The starting design was a helical minibinder of 88 residues, modelled against a mostly hydrophobic patch of holocytochrome c-type synthase from Piroplasmida. The structures and outcomes described here were all in silico predictions, and none was measured.

Target sequence: MNSERPHINPDNLEQNYENAPIDEHSAALDLTRETSSIPRPNEPTNWMYPSPQQFYNALKLKHKDPGDPKYMKAAVFAHNRVNELTWDSILSWERWHPECKLPKLQRFVGKFSQLSPKARLKSIYMGRPFDRHDWYIDRCGETVRYIIDYYDDPKANDVLKVKIDARPALDSFTSFFDRLLFWIR

Starting design: MSKEERVGKMFRKFLKGLSKEQRDKFIDYGEKTPNPTQEQFVEFLVEELNLSEEQLKKFKEFLKEFGEEYGMEDFAEKFIEDLDKALQ

Backbone model:
Amino acid sequence: MNSERPHINPDNLEQNYENAPIDEHSAALDLTRETSSIPRPNEPTNWMYPSPQQFYNALKLKHKDPGDPKYMKAAVFAHNRVNELTWDSILSWERWHPECKLPKLQRFVGKFSQLSPKARLKSIYMGRPFDRHDWYIDRCGETVRYIIDYYDDPKANDVLKVKIDARPALDSFTSFFDRLLFWIR
Amino acid sequence: MSKEERVGKMFRKFLKGLSKEQRDKFIDYGEKTPNPTQEQFVEFLVEELNLSEEQLKKFKEFLKEFGEEYGMEDFAEKFIEDLDKALQ
């Protein structure tokens, strides 16, 4: 719900968030937010994705290149679709735990800095992920950590070109056992 | 060979030594007992899966490699101890 951002001060970009917009390009961007399929703990509504304006603002404030603002809707679509696919992958593991009918996402944490274009091309050649997340799932009161590796996949569906590898972290016997079952099948 | 590849290779050696009947029982157990405790799983391996001595040795070797590669030596040692106790 809170969409406020500090003002952007060119000399101190990290502290002056204001409720959008932050520049003239941001002011022209769509404000519409989509609701995800991903449920929240202790809340009746699902997680909300950022609007194109919010997405642009977040990238600028983190000193990242948002690219041409006119493509921000497409960038948000790709971002949202990747997160939905990640959630679907986690749910495929969660099916082995039917005692919890509605697992929920507590939070996620990105583990990699944004790769340079040269480093990202090298990651494709080396077969390494370009990004990694931890996703923390509320399994009806139990917290389960998932490790998510994101790979560029030039042969994937034309729209996304991303392969997603999600798996439970080895934090418990249950997650160890899930891995054993995965290897047997 | 990476540490993850070594662990996977040892687990696959264990899997290759299982009969079709044993593999089917393992899958069925997983479907019917989704959150076993370590004690329950040890009981399954010893009493229901009916592993041979050679199959059990390979599983223990897998556990030792798993423990070493993931820094979980205490877990692996406890698991092997539980297996040995259950066989007595």

The binder lay along a helical stretch of the target running from Phe173 to Ile184. At one end, the binder's Phe11, Leu15 and Phe26 gathered around the target's Ile184. In the middle, its Phe41 and Phe62 met Leu180 and neighboring aromatic rings, while its Tyr29 and Pro36 rested on Phe177. At the other end, its Gln38, Phe75 and Phe79 touched Phe173, and its Phe66, Tyr70 and Met72 covered the loop residue Leu170. The binder's Asn35 added hydrogen bonds to the target's His97 and Glu99.

Each candidate carried one or more replacements and was compared with the parent, the best design up to that point.

F11H/P36L/Q38I was predicted to impair binding. In the parent, Phe11 in helix 1 lay against the target's Leu180, Trp183 and Ile184, the loop residue Pro36 against Phe177, and Gln38 in helix 3 against Phe173. The candidate could not be placed reliably on the target, so its contacts were unknown. A polar histidine may have suited that greasy surface poorly, and losing proline may have loosened the loop, but the effects could not be separated.

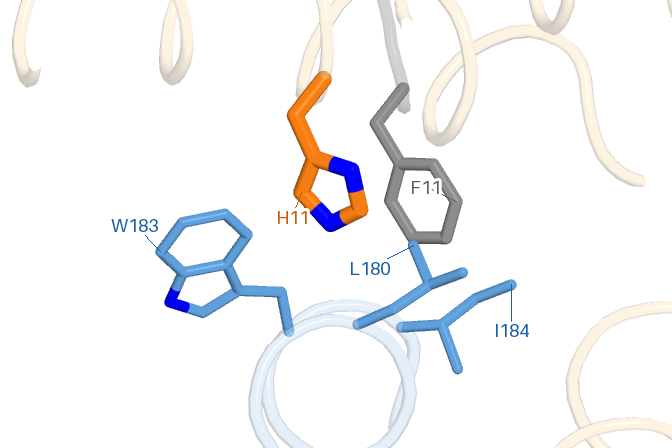
F11H beside the target's Leu180, Trp183 and Ile184, with the old side chain in gray, the new one in orange and the target's residues in blue. The close-ups each come from a single predicted structure, whose polar contacts are dashed; the text follows the consensus of the predictions, so the two can differ.

It seemed from the prediction that E4D/Q38M, when placed in the parent, was highly favorable to binding. Glu4 in helix 1 had made no lasting contact, whereas Asp4 formed salt bridges with the target's Arg167 and Arg179, although it also came near the like-charged Asp165. Met38 lay on the target's Phe173 as glutamine had, offering the ring a nonpolar side chain in place of an amide. Either change could have helped, and both were carried forward.

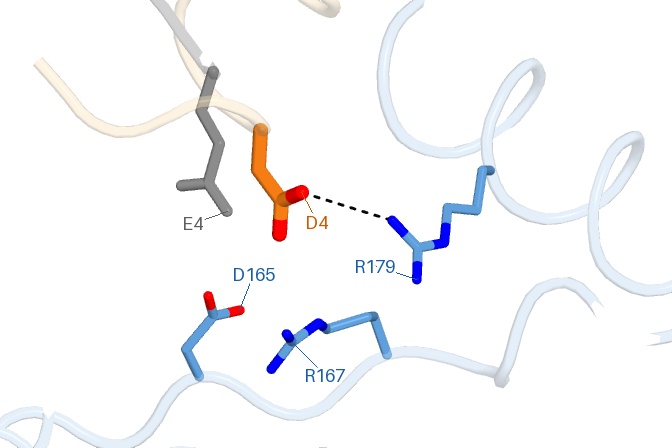
E4D with the target's Asp165, Arg167 and Arg179, the old binder laid onto the new pose.

Put simply, F26L was predicted to make this binder stick to the target much less tightly. Leu26 in helix 2 still touched the target's Ile184, just as phenylalanine had, so no lost partner accounted for the drop. The broad ring may have filled the space between the binder's helices and the target more completely than leucine could.

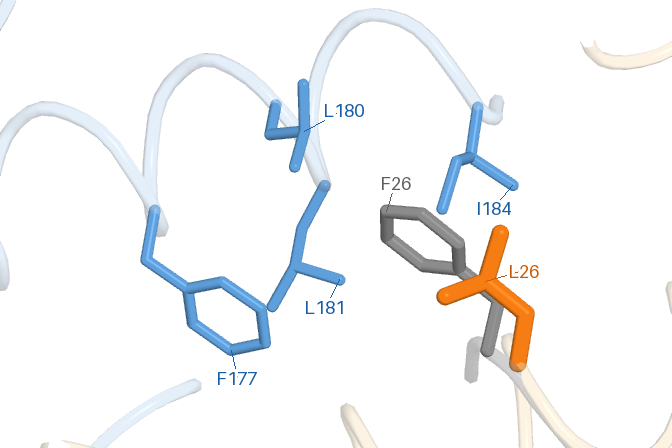
F26L with the target's Phe177, Leu180, Leu181 and Ile184.

T33N was predicted to improve binding. This loop position only grazed the target's Phe177, whether it held threonine or asparagine, and the contacts did not explain the gain. Asparagine tolerates backbone shapes that the branched threonine disfavors, so it may have suited the loop better. Asn33 joined the parent.

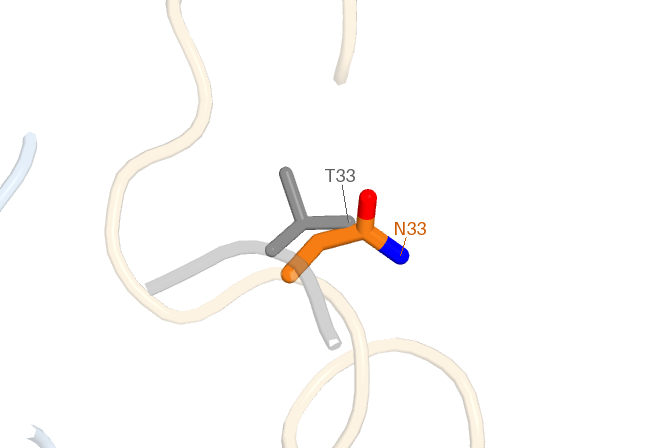
T33N, with no target residue close enough to be drawn.

In the model, L15I/F75Y appeared unfavorable to binding. Ile15 in helix 1 kept leucine's contact with the target's Ile184. In helix 5, however, Phe75 had pressed against the target's Phe173 and Phe176, and Tyr75 merely brushed Phe173. That lost packing made the tyrosine the likelier cause, perhaps because its hydroxyl fitted badly among nonpolar rings, though neither replacement was tested alone.

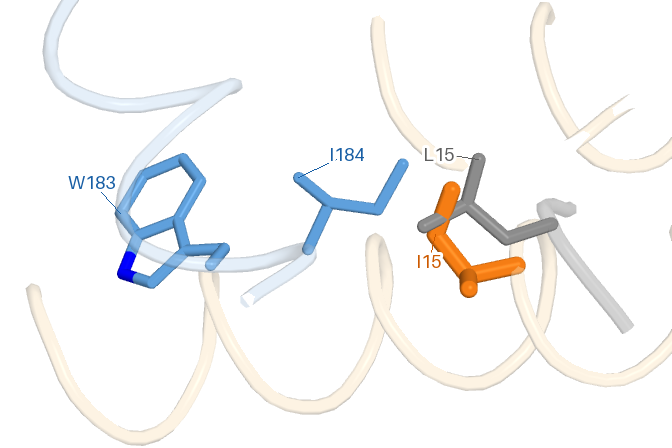
L15I with the target's Trp183 and Ile184.

F79Y, in short, was expected to leave the binder holding the target far less tightly. Tyr79 in helix 5 stayed against the target's Phe173 and Phe176, but elsewhere a hydrogen bond from the binder's Arg12 to the backbone of the target's Trp183 disappeared. Burying a hydroxyl without a partner is costly, and accommodating this one may have nudged the binder enough to disturb a distant contact.

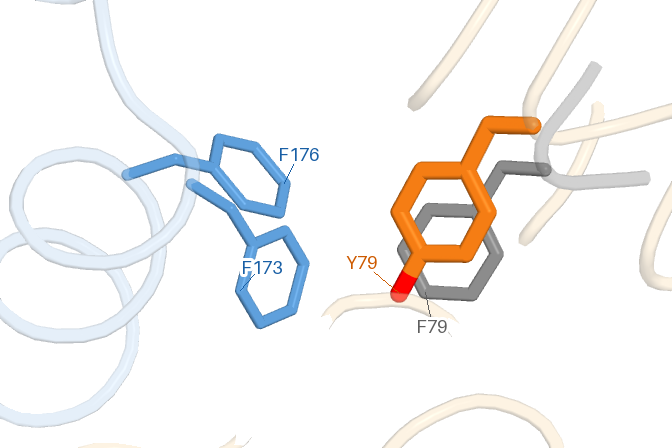
F79Y with the target's Phe173 and Phe176.

D4N/F66I severely impaired predicted binding. The neutral Asn4 escaped the repulsion from the target's Asp165, but traded the salt bridges with Arg167 and Arg179 for a hydrogen bond to Arg179. In helix 4, Phe66 had spanned the target's Leu170 and Phe176, whereas Ile66 reached only Phe176. The binder's Arg12 also lost its bond to Trp183, and its Asn35 the bond to Glu99. New contacts from the binder's Leu63 to Phe176 and Met72 to Asp171 apparently did not compensate. The missing charge and the missing ring were both plausible causes.

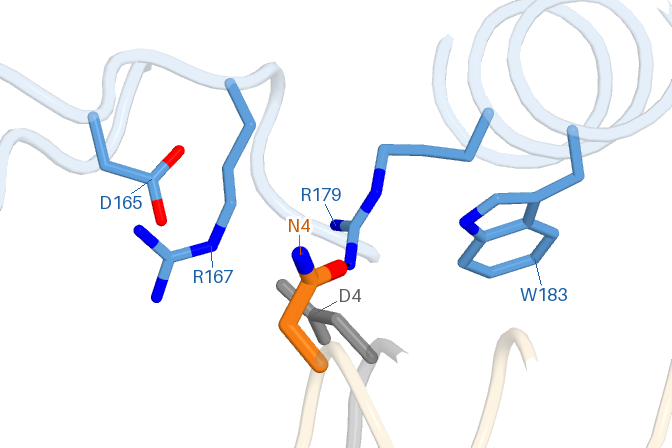
D4N with the target's Asp165, Arg167, Arg179 and Trp183.

Placed in the parent, F75I seemed highly unfavorable to predicted binding. Phe75 had lain against the target's Phe173 and Phe176, and with isoleucine there the model found no convincing arrangement of the complex. Since this was the only replacement, hydrophobic character alone was evidently not enough at this position. Together with the earlier tyrosine, it suggested a need for a flat, wholly nonpolar ring.

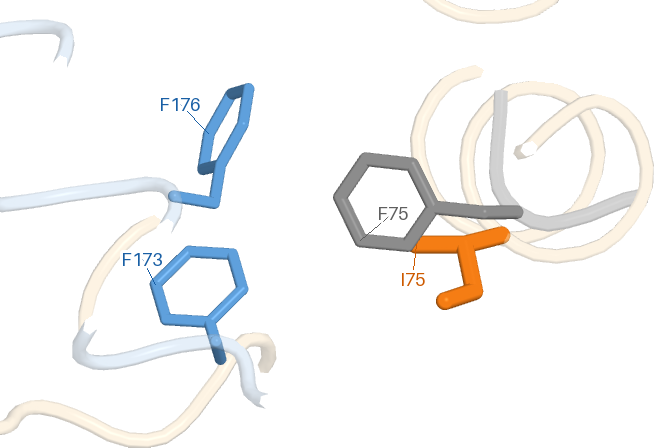
F75I with the target's Phe173 and Phe176, the candidate laid onto the parent's pose.

Put simply, D4E/F26Y made the modelled binder stick much less tightly. Glu4 kept the salt bridges with the target's Arg167 and Arg179 and no longer sat close to Asp165, so glutamate could reach the arginines too. Tyr26 touched the target's Leu181 and Ile184, as Phe26 did in this parent. The visible loss was again the bond from the binder's Arg12 to the Trp183 backbone. A hydroxyl in a nonpolar site or a more flexible acid could have been responsible, but the contacts did not settle which.

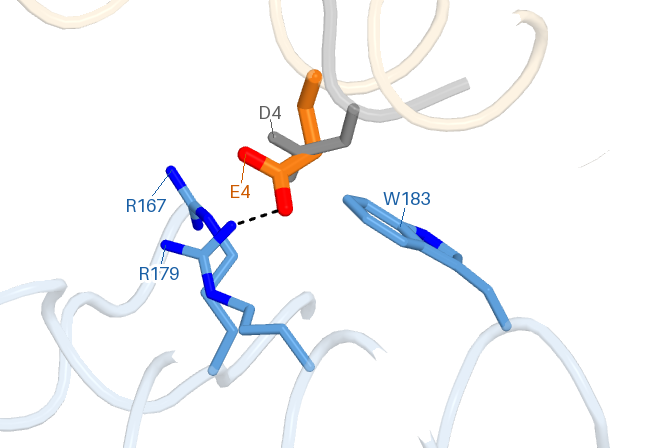
D4E with the target's Arg167, Arg179 and Trp183.

R12H/M38Y/F41V was expected to weaken binding. His12 in helix 1 rested on the target's Trp183 without arginine's hydrogen bond to the backbone, while Tyr38 took over methionine's contact with Phe173. In helix 3, the small Val41 kept the target's Phe173 and Phe177 but fell short of Leu180. Elsewhere, the binder's Phe26 gained Phe177 and its Phe79 lost Phe173. The shortened side chains at positions 12 and 41 were both reasonable suspects.

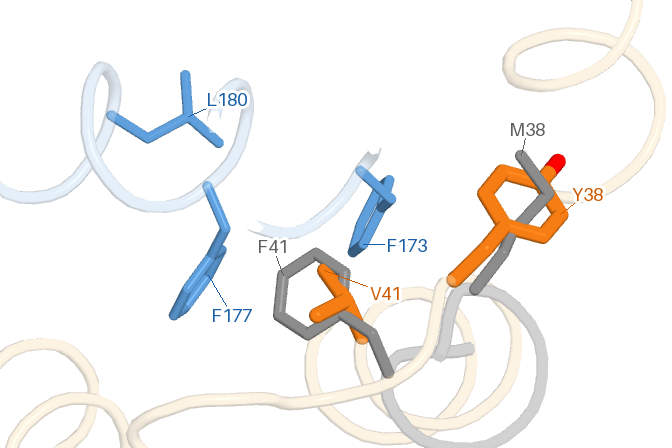
F41V and M38Y with the target's Phe173, Phe177 and Leu180.

It seemed that M10K/K25R/E68K favored binding in the model. These positions, in helices 1, 2 and 4, had no persistent contact with the target before or after, so the interface offered no explanation. The replacements made the binder's net charge more positive, which might have altered long-range electrostatics or the interactions among its own helices. They were carried forward together, with no way to credit any one of them.

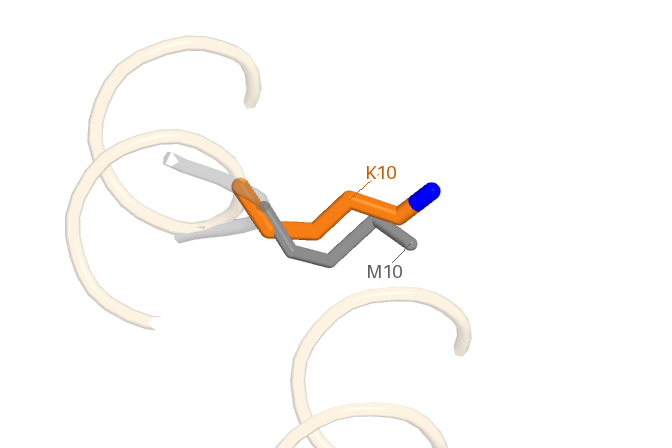
M10K, with no target residue near enough to be shown.

In plain terms, T37Y/F75M was predicted to loosen the binder's hold greatly. In the parent, the loop residue Thr37 just skimmed the target's Phe173, and Phe75 sat against Phe173 and Phe176. The candidate had no trustworthy bound structure. A bulky tyrosine might have crowded the loop, but the result also fitted the earlier signs that position 75 needed phenylalanine, which a flexible methionine could only partly imitate.

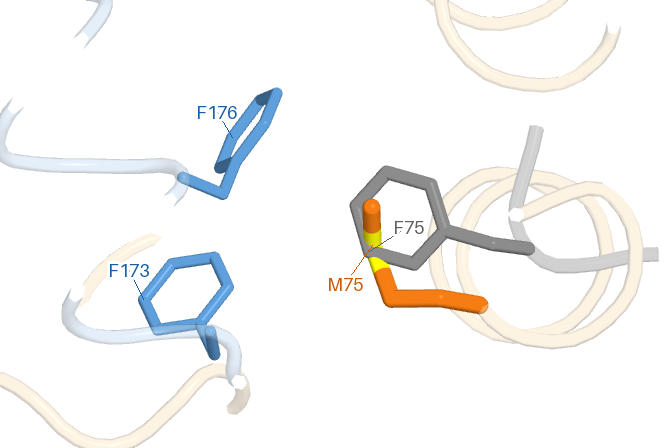
F75M with the target's Phe173 and Phe176.

F41M was predicted to impair binding. Phe41 had bridged the target's Phe173, Phe177 and Leu180, and Met41 retained the rings but lost the leucine. Valine had lost the same contact, and this time no other replacement clouded the comparison. The position appeared to need a side chain broad enough to span the middle of the patch.

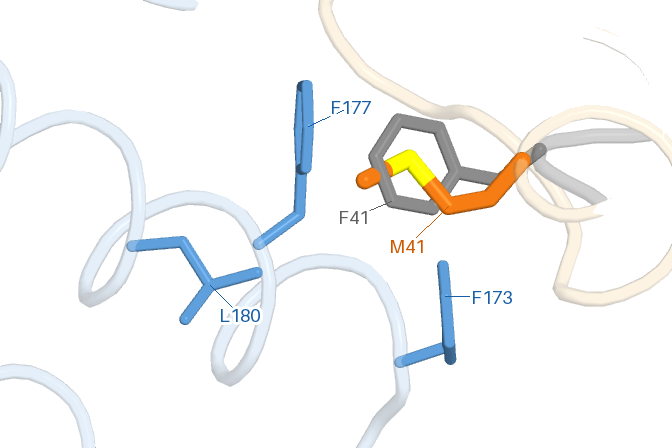
F41M with the target's Phe173, Phe177 and Leu180.

When placed in the parent, L15V appeared favorable to computed binding. The smaller Val15 still met the target's Ile184, and the binder's Phe26 gained contacts with Phe177 and Leu180. Trimming position 15 may have given that ring room to settle more fully onto the target. This also suggested that branching near the backbone, which valine shares with isoleucine, had not been the problem in L15I/F75Y. Val15 became part of the parent.

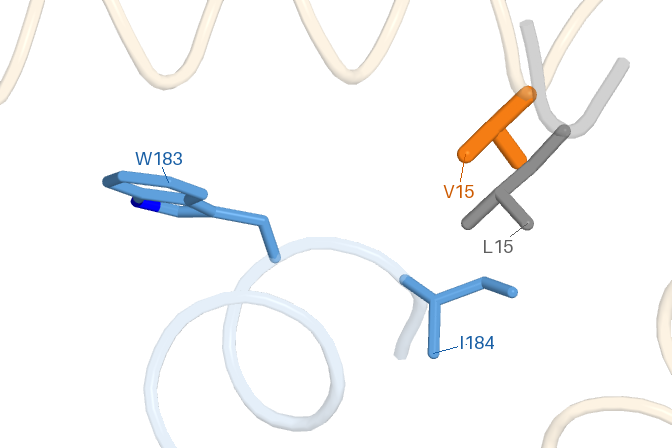
L15V with the target's Trp183 and Ile184.

Put simply, D82N left the binder predicted to stick about as tightly as before. Neither aspartate nor asparagine at this position in helix 5 engaged the target steadily. A hydrogen bond appeared between the binder's Tyr70 and the target's Arg179, but brought no evident benefit, and the parent was retained.

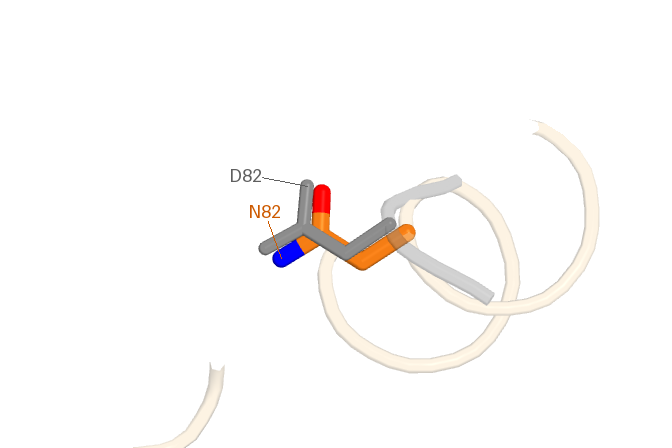
D82N, with no target residue within drawing range.

G8T/F66N/F79P did great harm to predicted binding. Gly8 in helix 1 had scarcely reached the target's Trp183, whereas Thr8 leaned on it and hydrogen-bonded to Arg179. Asn66, though, gave up the target's Leu170 and Phe176, and Pro79 gave up Phe173 and Phe176. The binder shifted: its Val7 moved from Trp183 to Leu170, its Phe11 left Ile184 and picked up Phe176 and Arg179, and its Asp4 drew away from Asp165. Removing the aromatic rings, while putting a proline into a helix, likely outweighed anything the threonine added.

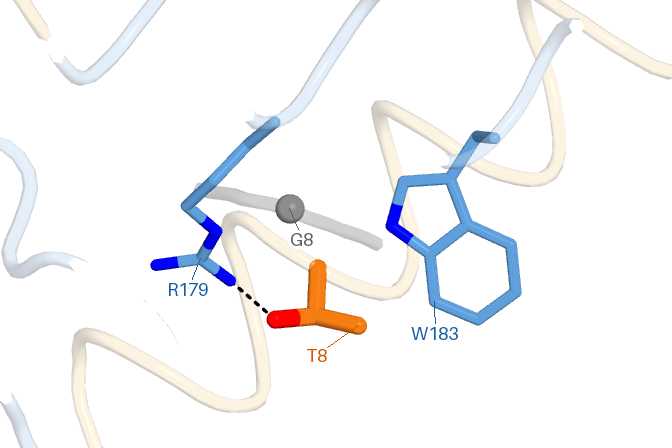
G8T with the target's Arg179 and Trp183, the old binder laid onto the new pose.

The prediction suggested that G30I was very unfavorable to binding. Gly30 in helix 2 made only glancing contact with the target's Phe177 and Leu181, and the isoleucine candidate could not be positioned with confidence. A glycine facing hydrophobic residues can look like a gap waiting to be filled. Here, the absence of a side chain may have been what let the helices approach closely.

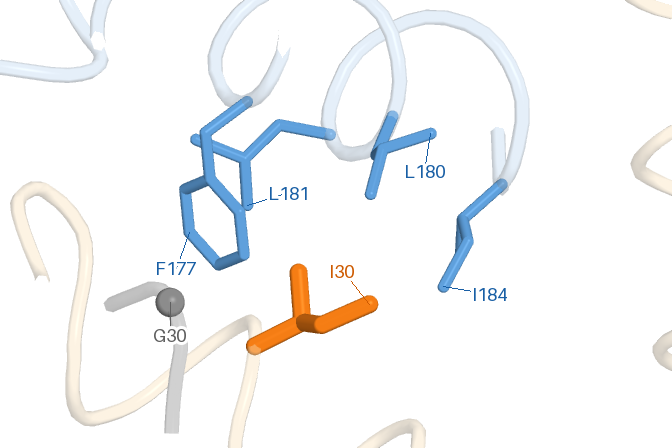
G30I with the target's Phe177, Leu180, Leu181 and Ile184.

G17K, simply put, was expected to leave the binder sticking much as before. Lysine generally favors a helix more than glycine does, but neither residue at this position in helix 1 had a stable contact with the target. The replacement was not kept.

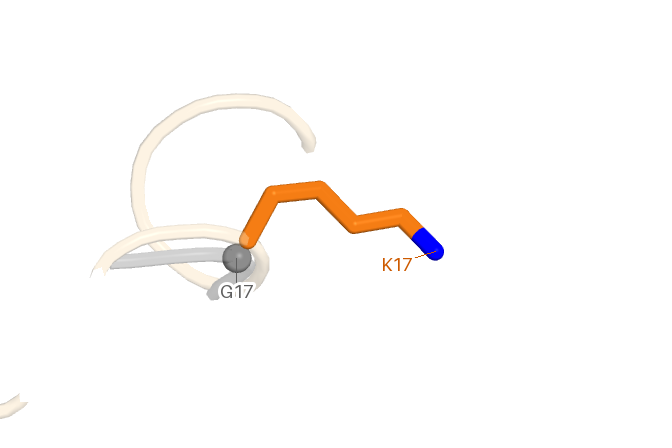
G17K, with no target residue close enough to appear.

The best design overall was the L15V candidate, which carried E4D/M10K/L15V/K25R/T33N/Q38M/E68K relative to the start. Its interface was modelled with confidence, and its predicted binding was far better than that of the starting design.

Final design: MSKDERVGKKFRKFVKGLSKEQRDRFIDYGEKNPNPTMEQFVEFLVEELNLSEEQLKKFKEFLKEFGKEYGMEDFAEKFIEDLDKALQ

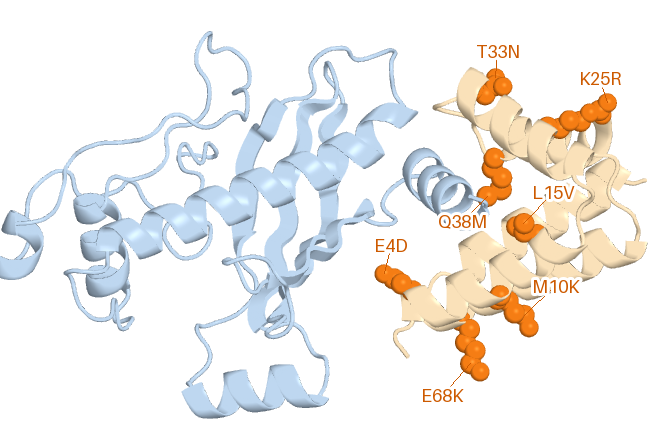
The whole final complex, with the target in pale blue, the binder in pale orange and the side chains that differ from the start as orange spheres.

Against this target, the predictions favored a binder that covered the hydrophobic surface from Leu170 to Ile184 with phenylalanine rings. The clearest cases were the binder's Phe26 over Phe177, Leu180, Leu181 and Ile184, its Phe41 across Phe173, Phe177 and Leu180, and its Phe75 and Phe79 against Phe173 and Phe176. Phe11 and Phe66 also belonged to this layer but were changed only alongside other positions, and Phe62 was never varied. Around the rings, the predictions favored a compact valine at position 15, room left by glycine at 30, and asparagine in the loop at 33.

At the rim, the preferred designs had an aspartate at position 4 facing the target's Arg167 and Arg179, introduced together with a methionine at 38 on Phe173, and an arginine at 12 bonded to the Trp183 backbone. Away from the interface, the more basic set of Lys10, Arg25 and Lys68 was favored for reasons the contacts did not reveal. The predictions argued against swapping interface phenylalanines for aliphatic or polar residues, adding hydroxyls to those rings, or putting bulk where helix 2 passed close to the target.